The target is flavodoxin from Bacteroidota: MSKIGLFFGPEKGSVHRAAEKVAAAIGEDQVDMISVNNATASDLEKYDKIIFGISTVGKETWDSEYSNTDWAKFFPEVSKAAYKGQVVAIFGLGDHITYPEHFVNAIGRLAKELMKQNVKLVGSVSPEGYEFDDSEALIDGQFAGLPLDEDFEPELTDERIAAWLQSIQPDFGF

The starting nanobody, numbered sequentially along the chain as the target is: DVQLQASGGGSVQAGGSLRLSCVASQNISSFLGVGWYRQVPGSQRERVALIPRGEILYAGSVEGRFTISRDNAKNSIYLQMNNLKPEDSAVYYCRAAGRKFYWGQGTQVTVSS

In silico complex, binder last:
């Protein structure tokens, strides 16, 4: 019985709590939750089914590109992994009020890297129901993963997760 | 529908001050964020200042010189601009943000050397 690898970061914040909700909705006995601080390419290679949880709300100022930390260190590991057709899905935090021009850009950056890899990326989301100005996560008119706004729309998170998990269930088998 | 009316622009010499005002057609306390943006012709709009539910945010280029404020009783948002530089010349737009984004028509600020 293969488990789902849920790779998330950073710890102890909103993306961690969102990852816990995703894991609980799937069934915690079916999910290994792995902090990206503790993960390498070989950890990714252990799973046939992978969920990534990423945050874009860690920017320091409006004038500078986000340059930290957990995910910056882990992105090279995503590139290094030897994929064998894994099913992959992404969820990510954004702040559509503060960063409407960069809404969930980290989802887009991760998705574009994964599209170079031997994976099946699933879980696209219609931009309808989201207000923003621009996003790198829009690929062919769809978000390449699930955006969540824990700062300004936290009341929508549970229903967004539930609908998204229903949409990826056929590919993930949970 | 929300309408926003921006005013207070004009011409000023470098080092001068201007105060922009933006009056909303309905209660601004119901919005998740209110703020100011600016645009130079041929460029994208850039963020200047935002009052979200949390801490007030400023673009680095204006921090310490500009002050955003709001008056809920008057449904108004203000931008006090001190020590103006020629680089601050732009059309300034106010924005109210919630489930929808609403923009005012701009007000021109021109700063001469």
């Amino acid at each position: 019985m293969s488990k789902i690898g849920l790779f998330f970061g950073p710890e102890k914040g909103s993306v961690h709590r969102a990852a816990e909700k995703v894991a609980a909705a799937i069934g915690e006995d079916q999910v290994d939750m792995i902090s990206v601080n503790n993960a390498t390419a070989s950890d990714l290679e252990k799973y046939d089914k992978i969920i990534f949880g990423i945050s874009t709300v860690g920017k320091e100022t409006w004038d500078s590109e986000y340059s930290n930390t957990d995910w910056a260190k882990f992105f090279p590991e995503v590139s290094k992994a030897a994929y064998k057709g894994q099913v992959v899905a992404i969820f990510g935090l954004g702040d559509h009020i503060t960063y409407p021009e960069h809404f969930v850009n980290a989802i887009g950056r991760l998705a574009k890297e994964l599209m170079k890899q031997n994976v099946k990326l699933v879980g696209s989301v219609s931009p309808e129901g989201y207000e923003f100005d621009d996003s790198e996560a829009l690929i062919d008119g769809q978000f390449a993963g699930l955006p969540l706004d824990e700062d300004f729309e936290p009341e929508l998170t549970d229903e967004r997760i539930a609908a998204w998990l229903q949409s990826i269930q056929p590919d993930f088998g949970f | 529908d929300v309408q926003l009316q921006a005013s207070g622009g004009g011409s000023v010499q470098a080092g001068g001050s201007l105060r922009l005002s933006c009056v909303a057609s309905q209660n601004i306390s119901s919005f998740l964020g209110v703020g100011w943006y600016r645009q130079v012709p041929g460029s994208q709009r850039e963020r200047v200042a935002l009052i979200p539910r949390g801490e007030i945010l400023y673009a680095g280029s204006v921090e310490g010189r500009f002050t955003i404020s709001r008056d809920n009783a008057k449904n108004s948002i203000y931008l006090q601009m001190n020590n103006l530089k020629p680089e601050d010349s732009a059309v300034y737009y106010c924005r109210a943000a919630g489930r929808k984004f609403y923009w005012g028509q701009g007000t021109q600020v021109t700063v001469s050397s």

Every structure and effect described here is a computed prediction, and none has been confirmed by experiment.

The first design changes L50->F in the binder's CDR2, and is predicted to be neutral. The leucine packs against target W62 and T98, whereas the larger ring lies against I97 and T98. Elsewhere, binder R47 loses its hydrogen bond to the W62 backbone and its packing with target E101, and binder G60 loses its backbone hydrogen bond to target D63. The extra bulk seems to rearrange contacts without net gain, and the starting design remains the incumbent.

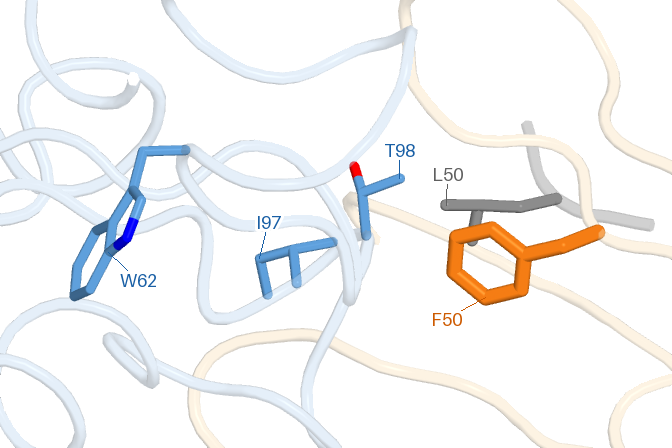
L50->F near target W62, I97 and T98, with the old side chain in gray, the new one in orange and target residues in blue. Only one of the repeated predictions is pictured each time, with dashes for its possible hydrogen bonds; a bond that most other predictions lack is treated as absent in the text.

Combining A59->Y in CDR2 with K100->W in CDR3 is expected to reduce affinity. The alanine only grazes target W62 and D63, and the lysine grazes E131. With two large aromatics in their place, the complex cannot be modelled reliably, and neither change can be singled out.

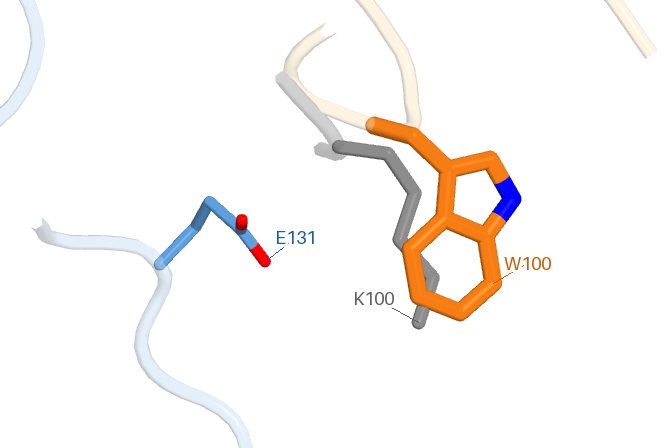
K100->W laid onto the incumbent's pose, beside target E131.

With R95->Y in CDR3, predicted binding is reduced. The arginine rests against target P100 and forms a salt bridge with D133. The design has no dependable binding mode to inspect, but an uncharged tyrosine could not keep that bridge.

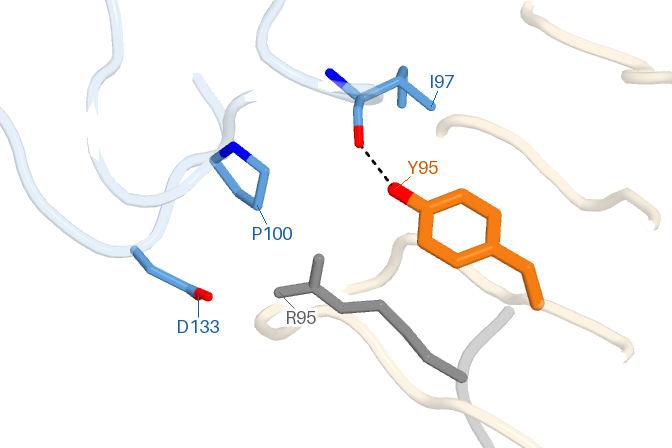
R95->Y with target I97, P100 and D133.

F101->E, also in CDR3, is predicted to be deleterious. The phenylalanine lies against target H96, P100, E131, F132 and D133. Glutamate gives up the ring and would bring a negative charge near two acidic residues, which may be why the design finds no convincing placement.

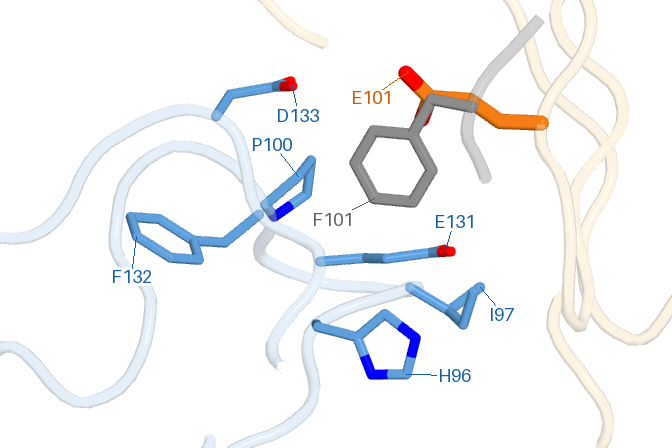
F101->E among target H96, P100, E131, F132 and D133.

The CDR3 change R99->F is expected to reduce affinity. The arginine pairs with target E153, a charge interaction that phenylalanine cannot supply. The resulting complex is too uncertain to show what the ring does instead.

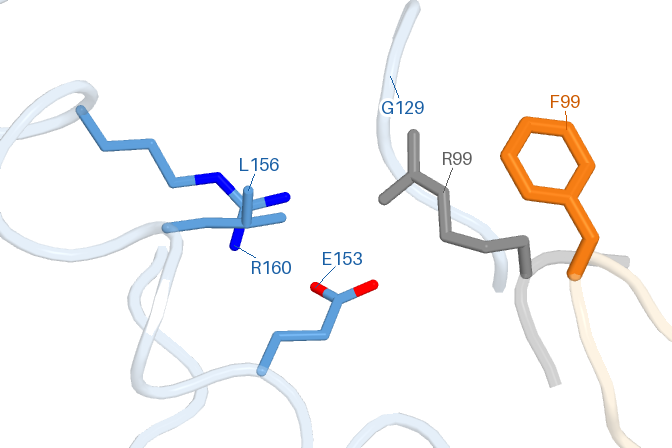
R99->F superimposed on the incumbent's pose, with target G129, E153, L156 and R160.

R95->L lowers predicted binding, and its placement on the target is unresolved. Leucine could in principle pack against target P100, but it cannot pair with D133. Since neither an aromatic nor an aliphatic side chain stands in for the arginine, the charge is probably what matters.

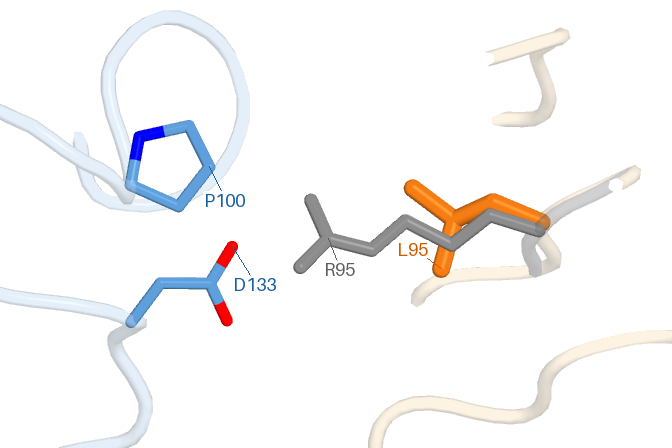
R95->L overlaid on the incumbent's pose, near target P100 and D133.

In CDR1, L32->P is predicted to be strongly beneficial. Proline packs against the same target residues as leucine, I97 and F152, while binder G60 loses its hydrogen bond to target D63 and binder F101 its packing with D133. These contacts do not explain the gain. One possibility is that proline stiffens the loop in a shape suited to this hydrophobic pair. This design becomes the incumbent.

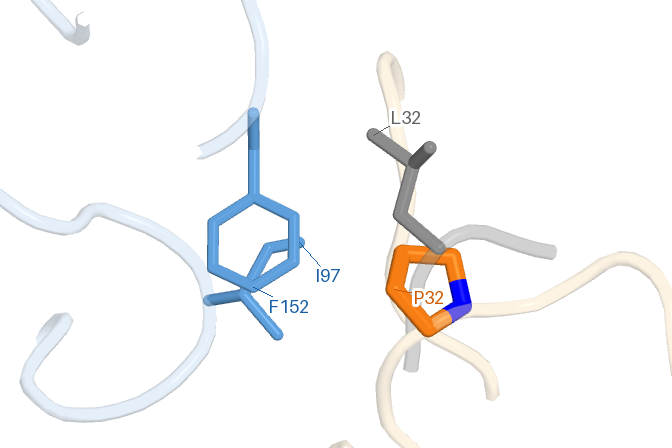
L32->P against target I97 and F152.

When P32->S is paired with K100->N, predicted binding is greatly reduced. Serine still meets target I97 and F152, and asparagine, like lysine, only brushes E131. The loss could reflect a more flexible, more polar CDR1 or the removal of a positive charge near an acidic surface, but the two changes cannot be separated.

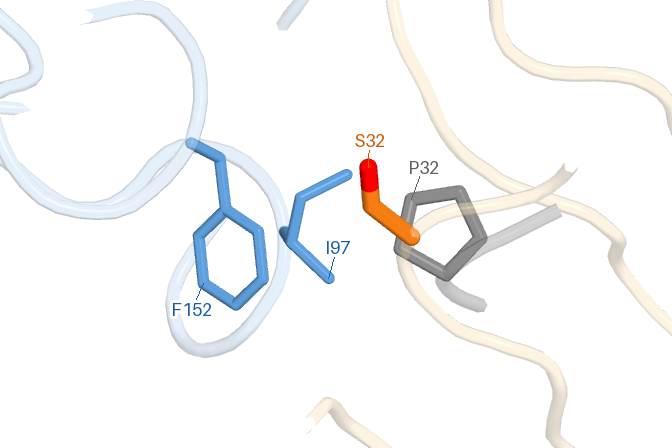
P32->S beside target I97 and F152.

R99->N is expected to reduce affinity sharply. In the incumbent, the arginine lies along target E153 and forms salt bridges with both E153 and E155. The shorter, neutral asparagine makes only glancing contact with E131 and E153, which suggests that polarity is no substitute for charge and reach.

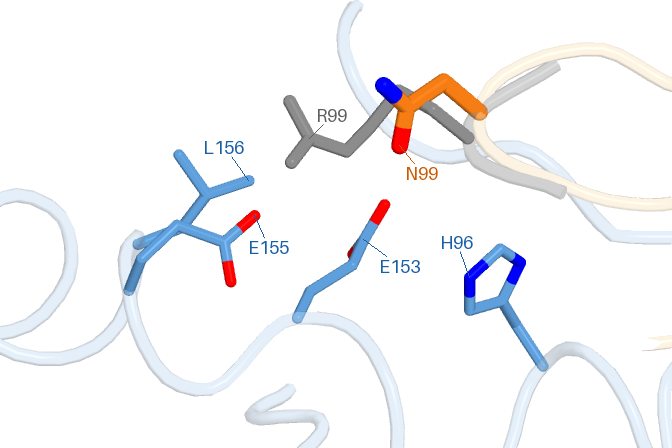
R99->N with target H96, E153, E155 and L156.

The neighboring CDR3 change G98->K is predicted to be strongly deleterious. The glycine backbone makes a hydrogen bond to target H96, and with lysine there the complex has no reliable arrangement. A side chain may crowd this close approach or disfavor a backbone shape that glycine allows.

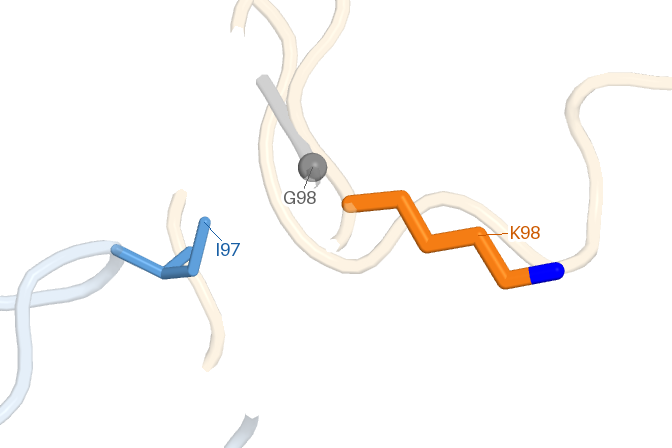
G98->K next to target I97.

With A97->L in CDR3, predicted binding is improved. The alanine scarcely reaches target I97, whereas leucine packs against it. Better hydrophobic contact plausibly outweighs the accompanying loss of a salt bridge between binder R47 and target E101. The new incumbent carries P32 and L97.

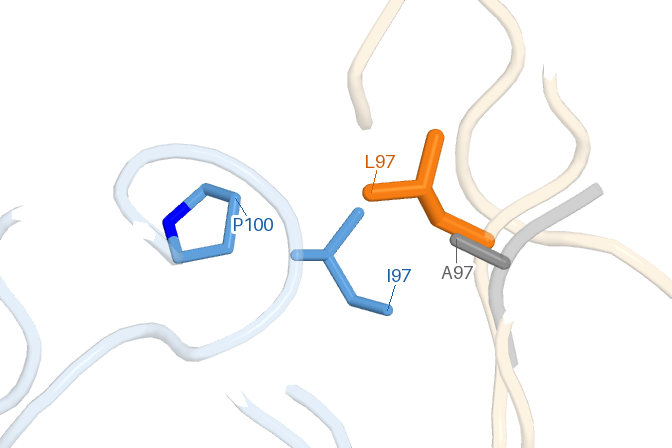
A97->L with target I97 and P100.

L57->I in CDR2 leaves predicted binding unchanged. Both isomers only skim target T98, so moving the branch point has little to act on. The incumbent stays as it is.

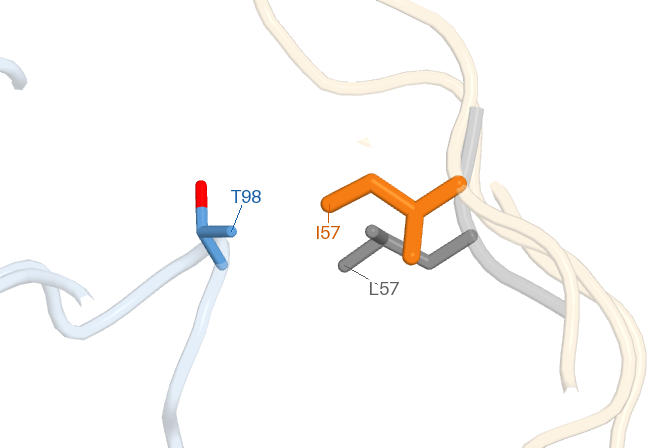
L57->I near target T98.

Together, L50->G and F101->W are expected to reduce affinity greatly. In the incumbent, L50 packs against target T98, while F101 contacts H96, P100, E131 and F132 and makes a backbone hydrogen bond to E131. The design cannot be placed with confidence. Removing one side chain or enlarging the other could each be responsible.

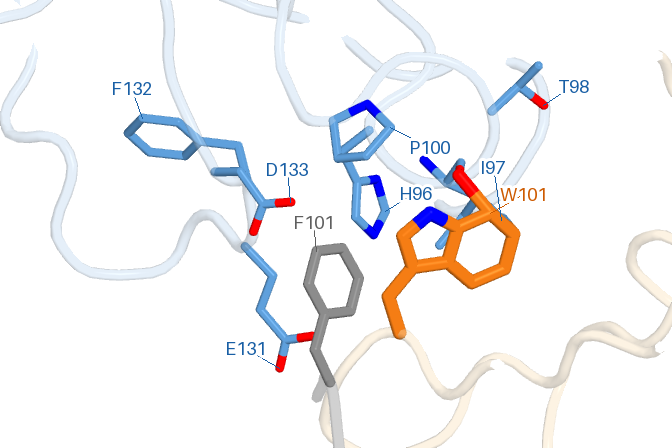
F101->W among target H96, P100, E131, F132 and D133.

For G98->D, the prediction is strongly deleterious. Aspartate touches target H96 and I97 only lightly, as glycine does in the current incumbent, so the contacts offer no explanation. With both a positive and a negative side chain disfavored, the likelier requirement is glycine's small size or backbone freedom.

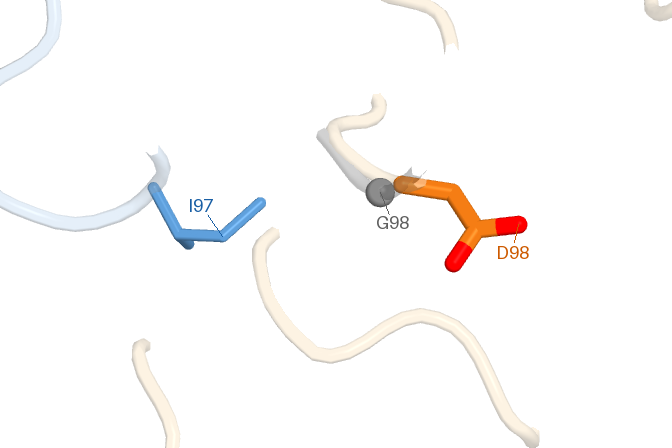
G98->D next to target I97.

Two CDR2 changes, P52->K and L57->I, are together expected to enhance affinity. Proline simply packs against target T98. Lysine keeps that packing, adds a hydrogen bond to T98, lies against F152 and forms a salt bridge with D95, using both its nonpolar stem and its charged tip. Isoleucine still only skims T98 and was neutral alone, so the lysine probably accounts for the gain. Binder L50 loses its packing with T98, and binder R99 its bridge to E155. Both changes pass into the incumbent.

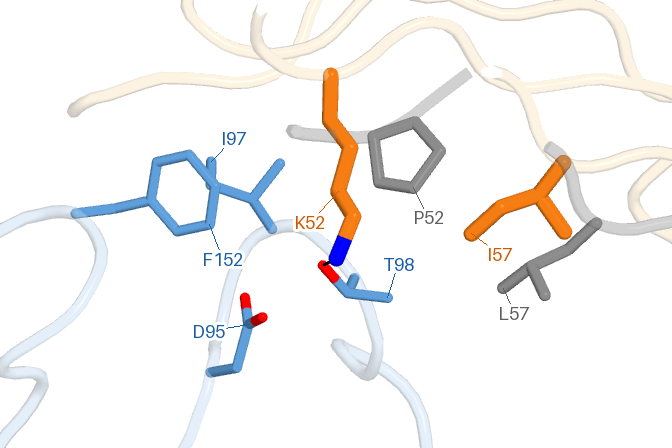
P52->K and L57->I with target D95, I97, T98 and F152.

Predicted binding falls steeply with F101->S. Serine keeps the backbone hydrogen bond and packing with target E131, but gives up H96, P100 and F132. Binder R99 regains its bridge to target E155, while binder K52 stops packing against T98. Since the hydrogen bond survives, the ring's broad contact appears to be what this position contributes.

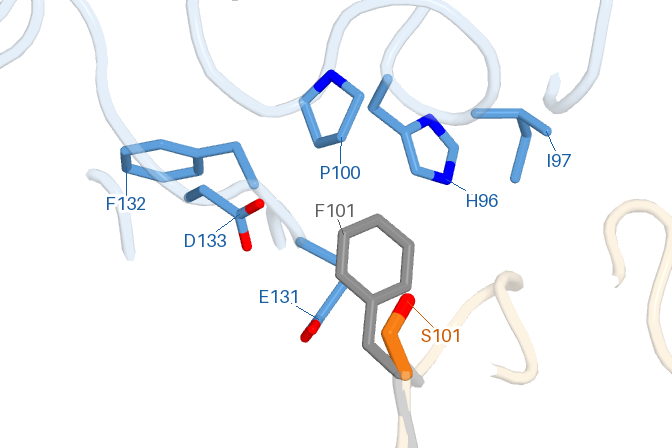
F101->S among target H96, P100, E131, F132 and D133.

The pair P32->K and R95->L is predicted to be strongly deleterious. It replaces the proline that sits against target I97 and F152 and removes the salt bridge to D133, leaving no trustworthy model of the complex. R95->L was already unfavorable alone in the starting design, so the lysine's share is unknown.

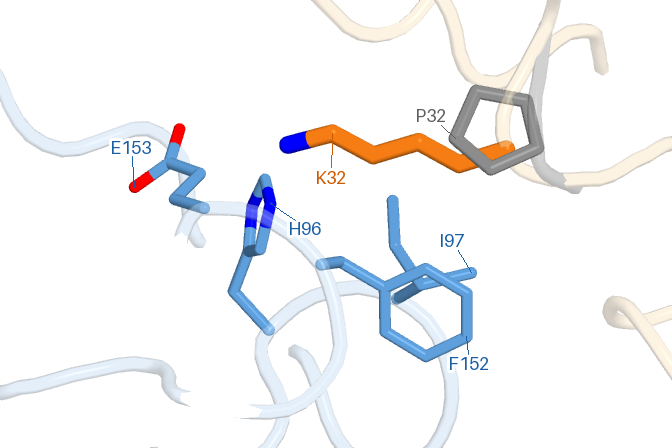
P32->K laid onto the incumbent's pose, with target H96, I97, F152 and E153.

R99->W is expected to reduce affinity substantially. In this incumbent the arginine only grazes target E131 and E153. Tryptophan grazes E131 alone, and binder F101 gains packing with target I97. These small shifts do not explain so large a loss. All three replacements at position 99 remove a positive charge, so attraction to the acidic surface may count even without a close salt bridge.

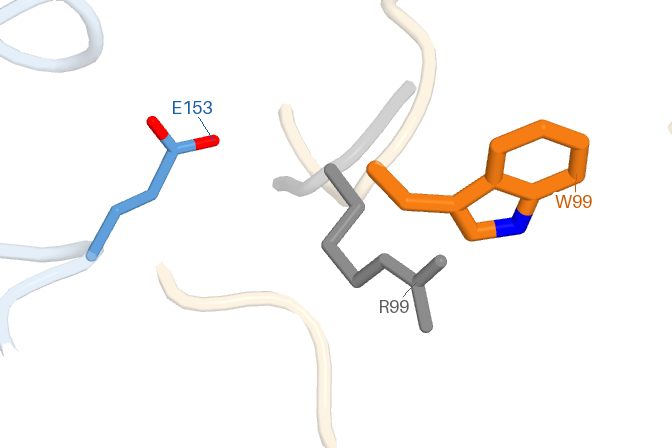
R99->W near target E153.

The best design overall carries L32->P, P52->K, L57->I and A97->L. Its interface is modelled with confidence, and its predicted binding is greatly improved over the start.

Its sequence is: DVQLQASGGGSVQAGGSLRLSCVASQNISSFPGVGWYRQVPGSQRERVALIKRGEIIYAGSVEGRFTISRDNAKNSIYLQMNNLKPEDSAVYYCRALGRKFYWGQGTQVTVSS

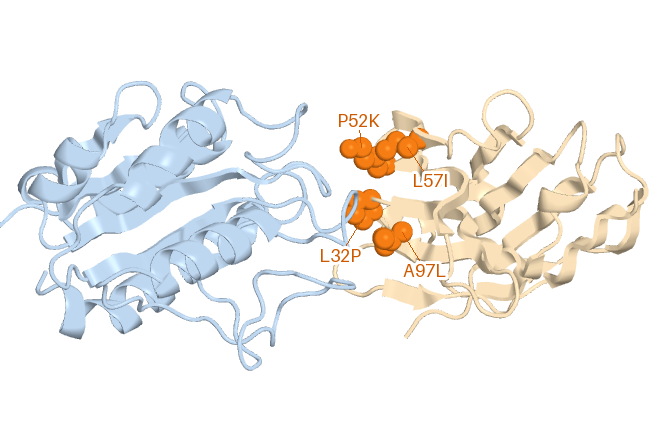
The final complex, with the target in pale blue, the binder in pale orange and side chains that differ from the start as orange spheres.

On this target, the predictions favor nonpolar packing against the loops, flanked by positive charges. Target I97 and F152 are best served by proline at binder position 32, with leucine at 97 adding contact to I97. Binder position 101 favors phenylalanine, which spans target H96, P100, E131 and F132. Among the charges, the predictions favor binder K52 paired with target D95, binder R95 paired with D133, and binder R99 near E153. Binder R47 hydrogen-bonds to the backbone of target T98, and binder R53 to that of D151 while packing against F152, although neither was varied.

The changes predicted to be unfavorable are uncharged replacements for R95 or R99, a small polar or acidic residue at 101, and either charge in place of G98. Phenylalanine at 50 and isoleucine at 57 appear tolerated without benefit of their own, while positions 59 and 100 were changed only in combinations and remain unresolved.